Biochemist: The target is an Ectothiorhodospira oxidoreductase, or one domain of it, and the binder is an antibody Fv.

The target sequence is: MRDDESLPPDGSLLFGYERFVANALFYSQRPGGLGVILQPEDSLEPILPWLGRLNLIGLHFPRVADGRHYSTARLLRTRHGYQGELRATGEVYRDQLDFMRRVGFNAFQLPESEDPQAVLNGVRSPRAYPDLQYDLLRTA

The starting design is: VH: QVQLVQSGAEVKKPGASVKVSCKAFGYTFTNYLIHWVRQAPGQGLEWVGWIIMLMNFIRYAQKFQGRVTMTRDTSISTAYMELSRLRSDDTAVYYCARNDLFTEVSEIDYWGQGTMVTVSS VL: DIQMTQSPSSVSASVGDRVTIACQASQSISSSLNWYQQRPGKAPQLLIYKASTLQSGVPSRFSGSGSGTDFTLTINSLQPEDFATYYCQQSYDYYSTFGGGTKLEIK

Computed backbone of the complex, before any changes:
Amino acid sequence: MRDDESLPPDGSLLFGYERFVANALFYSQRPGGLGVILQPEDSLEPILPWLGRLNLIGLHFPRVADGRHYSTARLLRTRHGYQGELRATGEVYRDQLDFMRRVGFNAFQLPESEDPQAVLNGVRSPRAYPDLQYDLLRTA
Amino acid sequence: QVQLVQSGAEVKKPGASVKVSCKAFGYTFTNYLIHWVRQAPGQGLEWVGWIIMLMNFIRYAQKFQGRVTMTRDTSISTAYMELSRLRSDDTAVYYCARNDLFTEVSEIDYWGQGTMVTVSS
Amino acid sequence: DIQMTQSPSSVSASVGDRVTIACQASQSISSSLNWYQQRPGKAPQLLIYKASTLQSGVPSRFSGSGSGTDFTLTINSLQPEDFATYYCQQSYDYYSTFGGGTKLEIK
Repeated sequence: MRDDESLPPDGSLLFGYERFVANALFYSQRPGGLGVILQPEDSLEPILPWLGRLNLIGLHFPRVADGRHYSTARLLRTRHGYQGELRATGEVYRDQLDFMRRVGFNAFQLPESEDPQAVLNGVRSPRAYPDLQYDLLRTA
Repeated sequence: QVQLVQSGAEVKKPGASVKVSCKAFGYTFTNYLIHWVRQAPGQGLEWVGWIIMLMNFIRYAQKFQGRVTMTRDTSISTAYMELSRLRSDDTAVYYCARNDLFTEVSEIDYWGQGTMVTVSS
Repeated sequence: DIQMTQSPSSVSASVGDRVTIACQASQSISSSLNWYQQRPGKAPQLLIYKASTLQSGVPSRFSGSGSGTDFTLTINSLQPEDFATYYCQQSYDYYSTFGGGTKLEIK
């Protein structure tokens, strides 16, 4: 009963996987941007009907040595044709970014321990990544 | 069956370099990363670093930064560790050990047999 | 840099005894703690991962517990093959560290 309380009437929202899957039809009818964050163990099938509506799919890396979401990203881009924002979050470091771009990620949120200014300065600083609409979506 | 086979024992003089190889059998090499761990005679395990086989991601323990280089050749399923400017306290057994990249936990499940590196004048 | 402290450094015990080995992290590592057994002259072998999960083939007399900074390996009813050195390892950080080891010797 807590998941559907106090949603703002408009604006872009970013939901956790379980909440999104349980309420996808309802959330898909909202105006504004819609996003979902997946953990590595989350199944892709329940969100596939919504790929055309999802503006953002976040793939969370609980550890740097967790490669499961590389497979997820590749499937989303190649097999399922997802064209929206595909964001890597969690334990993501600049050494991985070139590889992550090749598998399909186009947005990155580095841990707070990374230098935020170097992150914002672009390719010449390998820590840099695009500052996407991360602050436009609320974590639900 | 999974196996990590390391190169043979080496005897080196101080100041030299050593390159230890670790050849993988029985599994998909690029699904894993390789740790390098050493153990001086009578001492505990000391983590040297790790390398992810699928991509160019390498981390070294601070103690070894600047003296160790880890590489891999995925075409022959082999990982390498090179330690330069050897000192007598680098005398140790050097192990390679694998860690599944596609699992929720980060643990070493198989170890190589170890390579004894002796540094003496 | 996450430091791992094991205690005791050695234990003398008899077959059938219960032994407890402690491992303490210098900061929280959640449950990202592994235990390894090393018999003399052999490479280490994984016993327990994610603090409390037994690796396949490991006898149920081994158990692990803890989270955060304090972790424990317990061996119930020691067997002759259990006399070895035990190491903890944190896998929380983007680099790893081992504890100093605990040598379990026959009394």

What is the site like?

Structural biologist: It spans helices and loops around target residues 62–71 and 91–99, mixing charged and nonpolar side chains. Every structure and outcome here comes from computation, with no laboratory measurement behind it. HC and LC mark the binder's heavy and light chains, each numbered sequentially.

Biochemist: With HC p.Phe57Leu, in CDR-H2, is binding tightened or loosened?

Structural biologist: Tightened, by the look of the prediction. The starting design cannot be placed reliably on the target, whereas this mutant settles with HC Leu57 against target Asp95 and Gln96. The smaller side chain may fit more easily than a ring. This becomes the current lead.

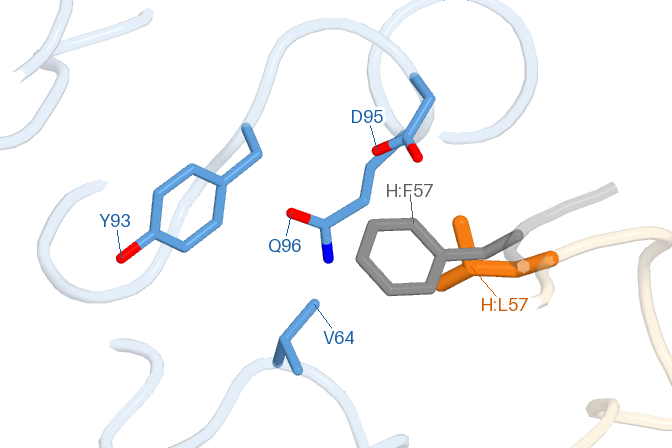
HC p.Phe57Leu, with the old side chain in gray, the new one in orange, and target Val64, Tyr93, Asp95 and Gln96 in blue. The close-ups each come from a single predicted structure, whose polar contacts are dashed; the text follows the consensus of the predictions, so the two can differ.

Biochemist: Is HC p.Met55Val together with HC p.Leu57Gln predicted to improve on it?

Structural biologist: No, it is a large step backward. In the current lead, HC Met55 rests on target Tyr70 and Phe99, and HC Leu57 on Asp95 and Gln96. The mutant has no dependable binding arrangement. Lost nonpolar packing in CDR-H2 is plausible, but this pair cannot tell us which mutation is responsible.

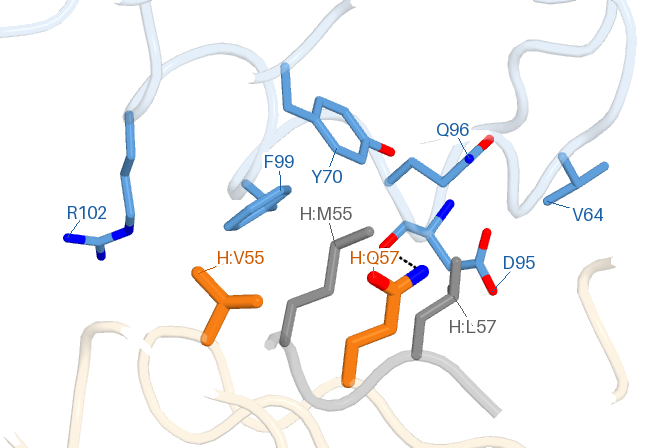
HC p.Met55Val and p.Leu57Gln, with target residues including Tyr70, Asp95, Gln96 and Phe99.

Biochemist: Is it a worse binder after HC p.Leu101Phe and HC p.Ser106Asn, both in CDR-H3?

Structural biologist: No, it is predicted to bind better, and both mutations carry forward. HC Phe101 keeps leucine's packing against target Ala65 and Gly67 and its main-chain hydrogen bond with Gly67, while also reaching Asp66 and Tyr70. HC residue 106 only grazes target Arg63 either way. Elsewhere, HC Met55 picks up target Gln96, HC Trp50 and Ile52 leave Ala65, and HC Thr103 loses a backbone hydrogen bond to Arg63.

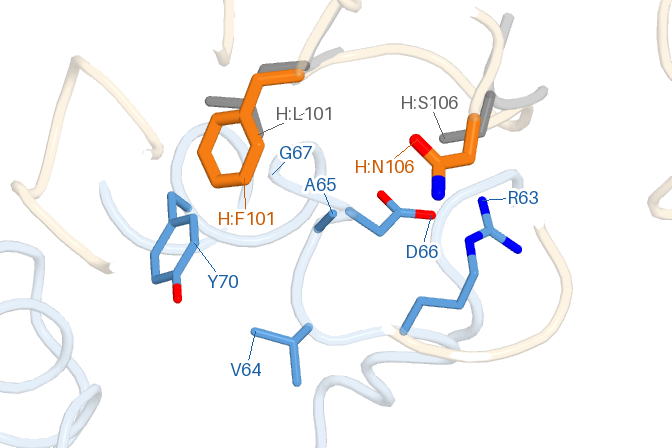
HC p.Leu101Phe and p.Ser106Asn, with target Arg63 through Gly67 and Tyr70.

Biochemist: Any binding penalty from HC p.Phe101Leu, keeping HC Asn106?

Structural biologist: Yes, a predicted penalty. Leucine retains the hydrogen bond with target Gly67 but gives up Asp66 and Tyr70, and a new hydrogen bond from HC Asn106 to target Arg63 does not compensate. This isolates the value of HC Phe101, whose ring probably helps by covering more surface. It stays.

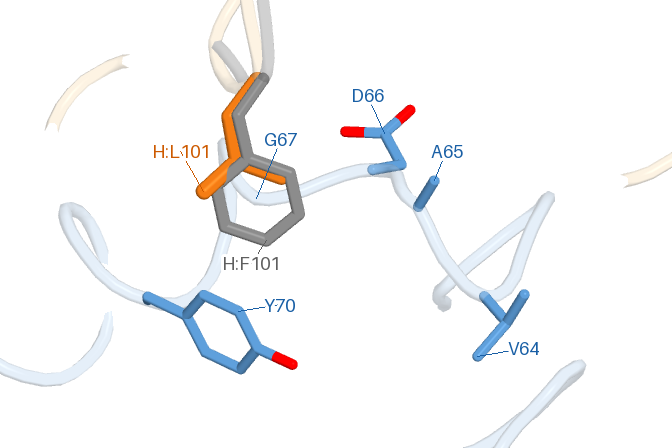
HC p.Phe101Leu, with target Val64 through Gly67 and Tyr70.

Biochemist: How does the neighbouring HC p.Phe102Gln affect the thermodynamic favourability of binding?

Structural biologist: It is expected to drop sharply, so HC Phe102 stays. Both residues lie against target Gly67, so the contacts do not explain the loss. Perhaps a flat ring covers the exposed backbone at glycine better than a flexible, polar side chain can.

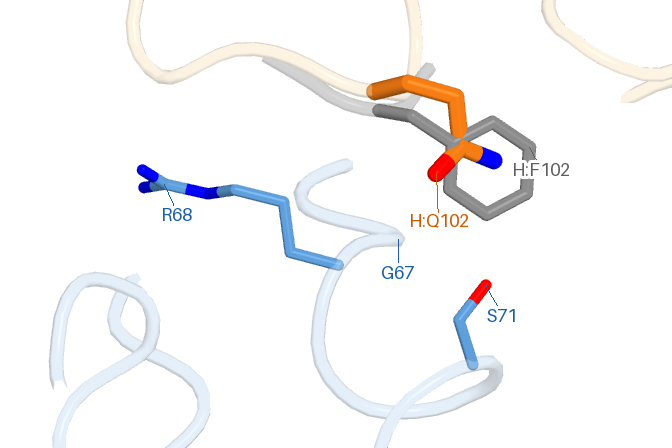
HC p.Phe102Gln, with target Gly67, Arg68 and Ser71.

Biochemist: Would HC p.Met55Val alone be preferred over the current lead?

Structural biologist: No, the current lead is predicted to bind far better. HC Met55 spans target Tyr70, Gln96 and Phe99, and with valine the binder's placement becomes uncertain. A short, branched side chain presumably cannot match methionine's reach. This mutation could account for the earlier double mutant's loss, leaving the effect of HC Gln57 unknown.

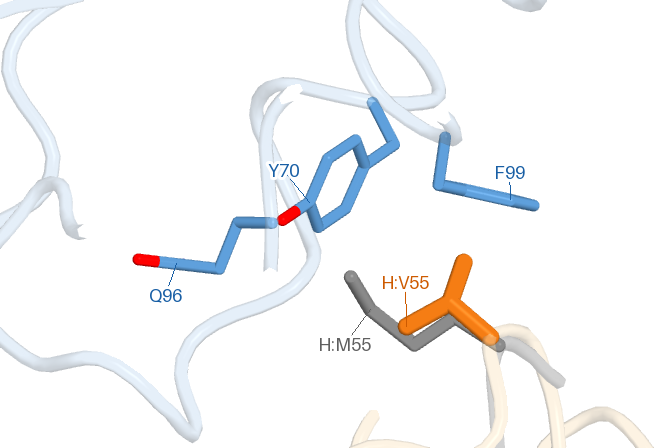
HC p.Met55Val laid onto the earlier design's pose, with target Tyr70, Gln96 and Phe99.

Biochemist: And with HC p.Met55Tyr, is binding tightened or loosened?

Structural biologist: Greatly loosened, going by the prediction. Tyrosine still meets target Tyr70 and Phe99 and adds a hydrogen bond to Tyr70, but it loses Gln96 and the binder shifts. HC Trp50 gains target Ala65, and HC Asn106 replaces HC Glu104 in hydrogen bonding to Arg63. Taken with valine, this suggests the position needs length and flexibility together. Methionine stays.

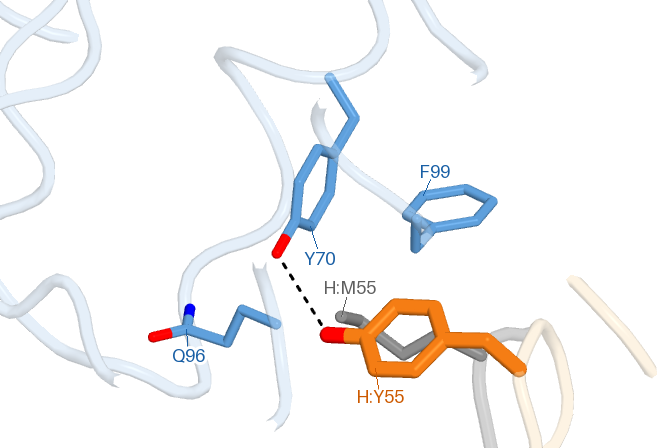
HC p.Met55Tyr, with target Tyr70, Gln96 and Phe99.

Biochemist: Back in CDR-H3, is HC p.Glu104Leu predicted to be an improvement?

Structural biologist: No, a long step backward. HC Glu104 makes a backbone hydrogen bond to target Arg63, while leucine merely brushes Arg63, Asp66 and Arg68. An acidic side chain may suit this arginine-bearing surface better than a greasy one, or help shape the binder's loop.

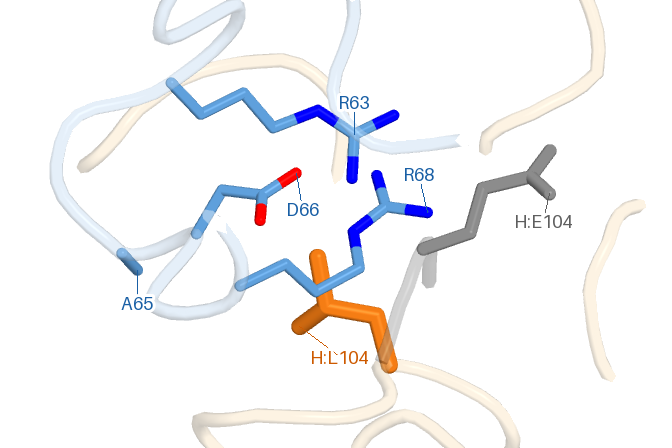
HC p.Glu104Leu, with target Arg63, Ala65, Asp66 and Arg68.

Biochemist: Is the binder worse than the current lead after HC p.Thr103Lys?

Structural biologist: No, its predicted binding is about the same. Both residues only skim target Arg63, Asp66 and Arg68, which may be why the swap is tolerated. HC Glu104 gains packing against target Arg68, and HC Asn106 against Arg63, without evident benefit. The current lead keeps threonine.

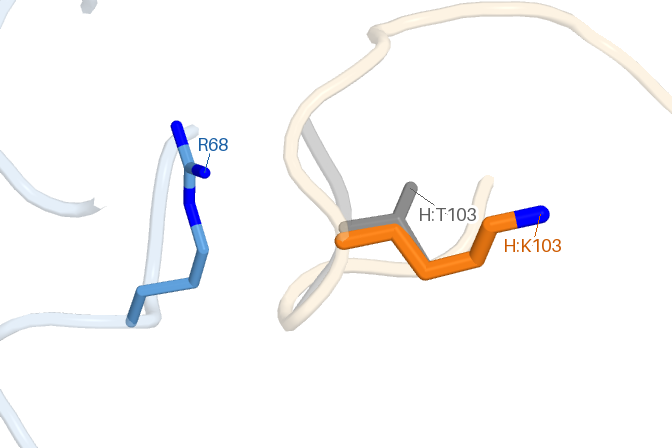
HC p.Thr103Lys, with target Arg68.

Biochemist: Any penalty from HC p.Glu104Lys?

Structural biologist: Yes, a heavy one is predicted. The backbone hydrogen bond to target Arg63 goes, and lysine finds no lasting partner. New contacts from HC Trp50 to target Ala65, HC Phe102 to Tyr70 and LC Ser91 to Arg63 do not rescue it. Since both removing and reversing the charge hurt, I infer that negative charge matters here, although no salt bridge appears. Glutamate stays.

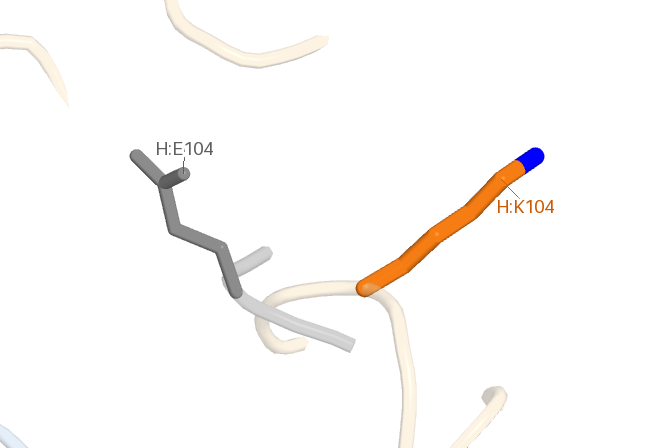
HC p.Glu104Lys, with the old binder laid onto the new pose and no target residue close enough to draw.

Biochemist: Would a mutant with HC p.Phe101His and HC p.Thr103Phe be preferred?

Structural biologist: No, the computation strongly prefers the current lead. There, HC Phe101 covers target Ala65 through Gly67 and Tyr70, while HC Thr103 hardly engages. The mutant cannot be positioned with any certainty. Histidine may be too polar, or the added phenylalanine too bulky, but their effects cannot be separated.

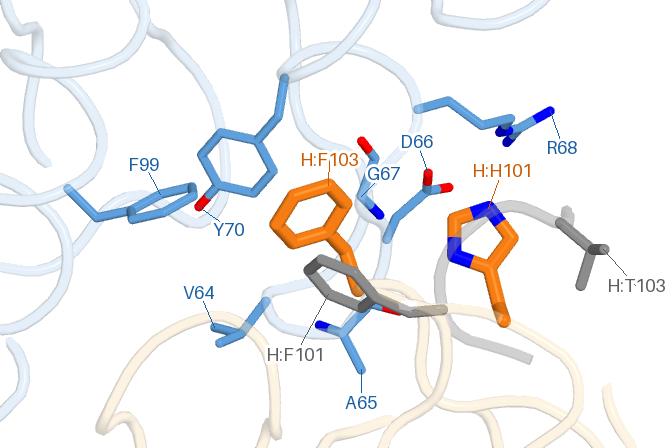
HC p.Phe101His and p.Thr103Phe laid onto the earlier design's pose, with target Val64 through Arg68, Tyr70 and Phe99.

Biochemist: How does LC p.Tyr94Asp, in CDR-L3, affect the favourability of binding?

Structural biologist: It goes up in the prediction, making this the current lead. Tyrosine has no consistent contact, whereas aspartate sits against target Arg63 and Val64 and hydrogen bonds to the backbone of Val64 and Ala65. Carboxylates are good partners for backbone NH groups, which may outweigh repulsion from nearby target Glu91. HC Trp50 also gains target Ala65, and HC Leu57 gains Val64. HC Asn106 now hydrogen bonds to Arg63 while HC Glu104 stops doing so, suggesting that glutamate's backbone bond is not itself essential.

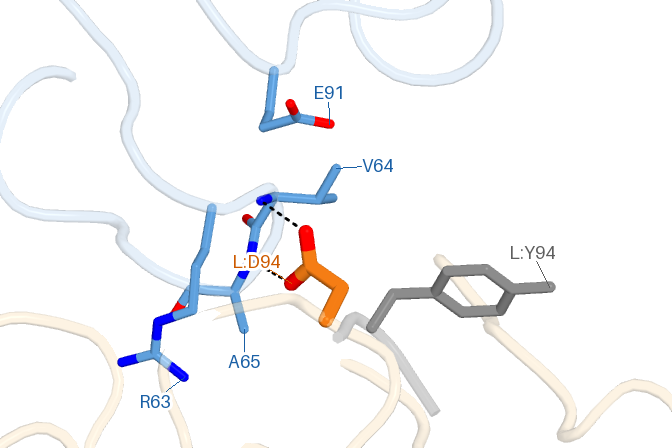
LC p.Tyr94Asp, with target Arg63, Val64, Ala65 and Glu91.

Biochemist: Does HC p.Arg59Tyr, in CDR-H2, tighten or loosen binding?

Structural biologist: It loosens it, as modelled. Arginine forms a salt bridge with target Asp95, and tyrosine trades that for packing against Val64. The charge pair seems to be worth more, so arginine stays.

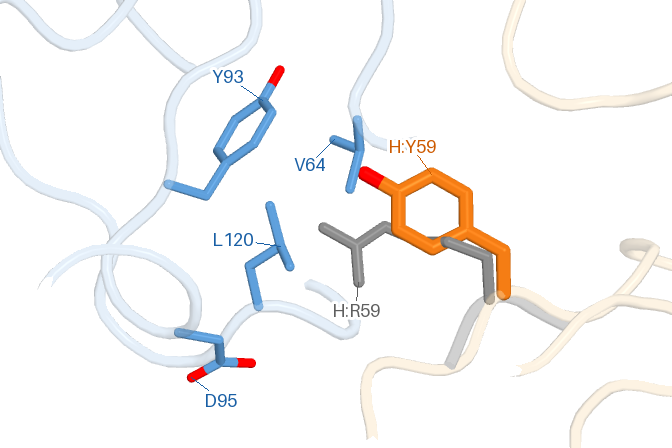
HC p.Arg59Tyr, with target Val64, Tyr93, Asp95 and Leu120.

Biochemist: Is LC p.Ser91Asp, in CDR-L3, predicted to be an improvement?

Structural biologist: No, roughly equal, and serine stays. LC Ser91 makes a backbone hydrogen bond to target Arg63, which aspartate scarcely reaches. Charge attraction might offset the lost bond, or the bond may contribute little.

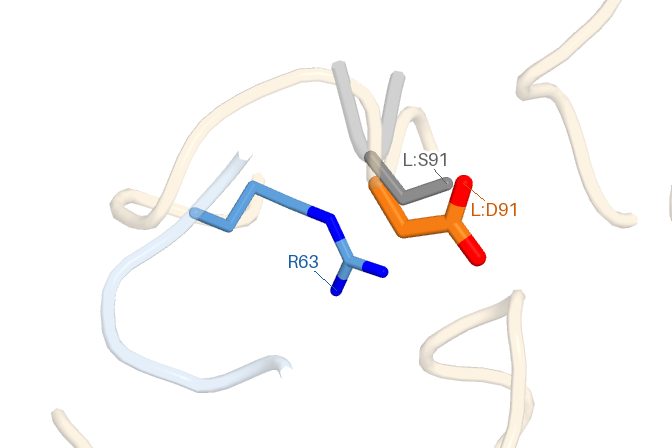
LC p.Ser91Asp, with target Arg63.

Biochemist: Which design comes out best overall?

Structural biologist: The one carrying HC p.Phe57Leu, p.Leu101Phe and p.Ser106Asn with LC p.Tyr94Asp. It is predicted to bind far better than the start, with a confidently modelled interface.

Its sequence is: VH: QVQLVQSGAEVKKPGASVKVSCKAFGYTFTNYLIHWVRQAPGQGLEWVGWIIMLMNLIRYAQKFQGRVTMTRDTSISTAYMELSRLRSDDTAVYYCARNDFFTEVNEIDYWGQGTMVTVSS VL: DIQMTQSPSSVSASVGDRVTIACQASQSISSSLNWYQQRPGKAPQLLIYKASTLQSGVPSRFSGSGSGTDFTLTINSLQPEDFATYYCQQSYDDYSTFGGGTKLEIK

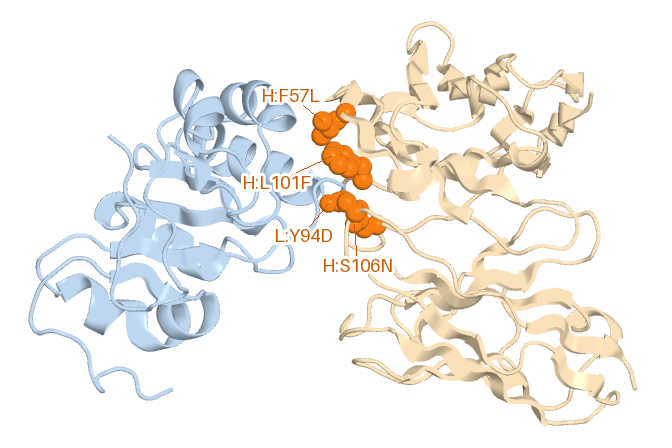
The whole final complex, with the target in pale blue, the binder in pale orange, and side chains that differ from the start as orange spheres.

Biochemist: So what does this target want from a binder?

Structural biologist: The predictions favour nonpolar packing supported by well-placed polar groups. That means phenylalanines at HC 101 and 102 over the target's Gly67 region, a long, flexible methionine at HC 55 across Tyr70, Gln96 and Phe99, and leucine at HC 57 beside Val64 and Asp95. HC Leu33, Trp50 and Leu54 add packing, though no mutant tests them.

On the polar side, they favour arginine at HC 59 for target Asp95, aspartate at LC 94 for the Val64–Ala65 backbone, and glutamate at HC 104. HC Asn106 and LC Ser91 engage target Arg63, with less evidence that either side chain is needed. They argue against valine or tyrosine at HC 55, phenylalanine at HC 57, giving up either ring at HC 101 and 102, and losing the charge at HC 59 or 104.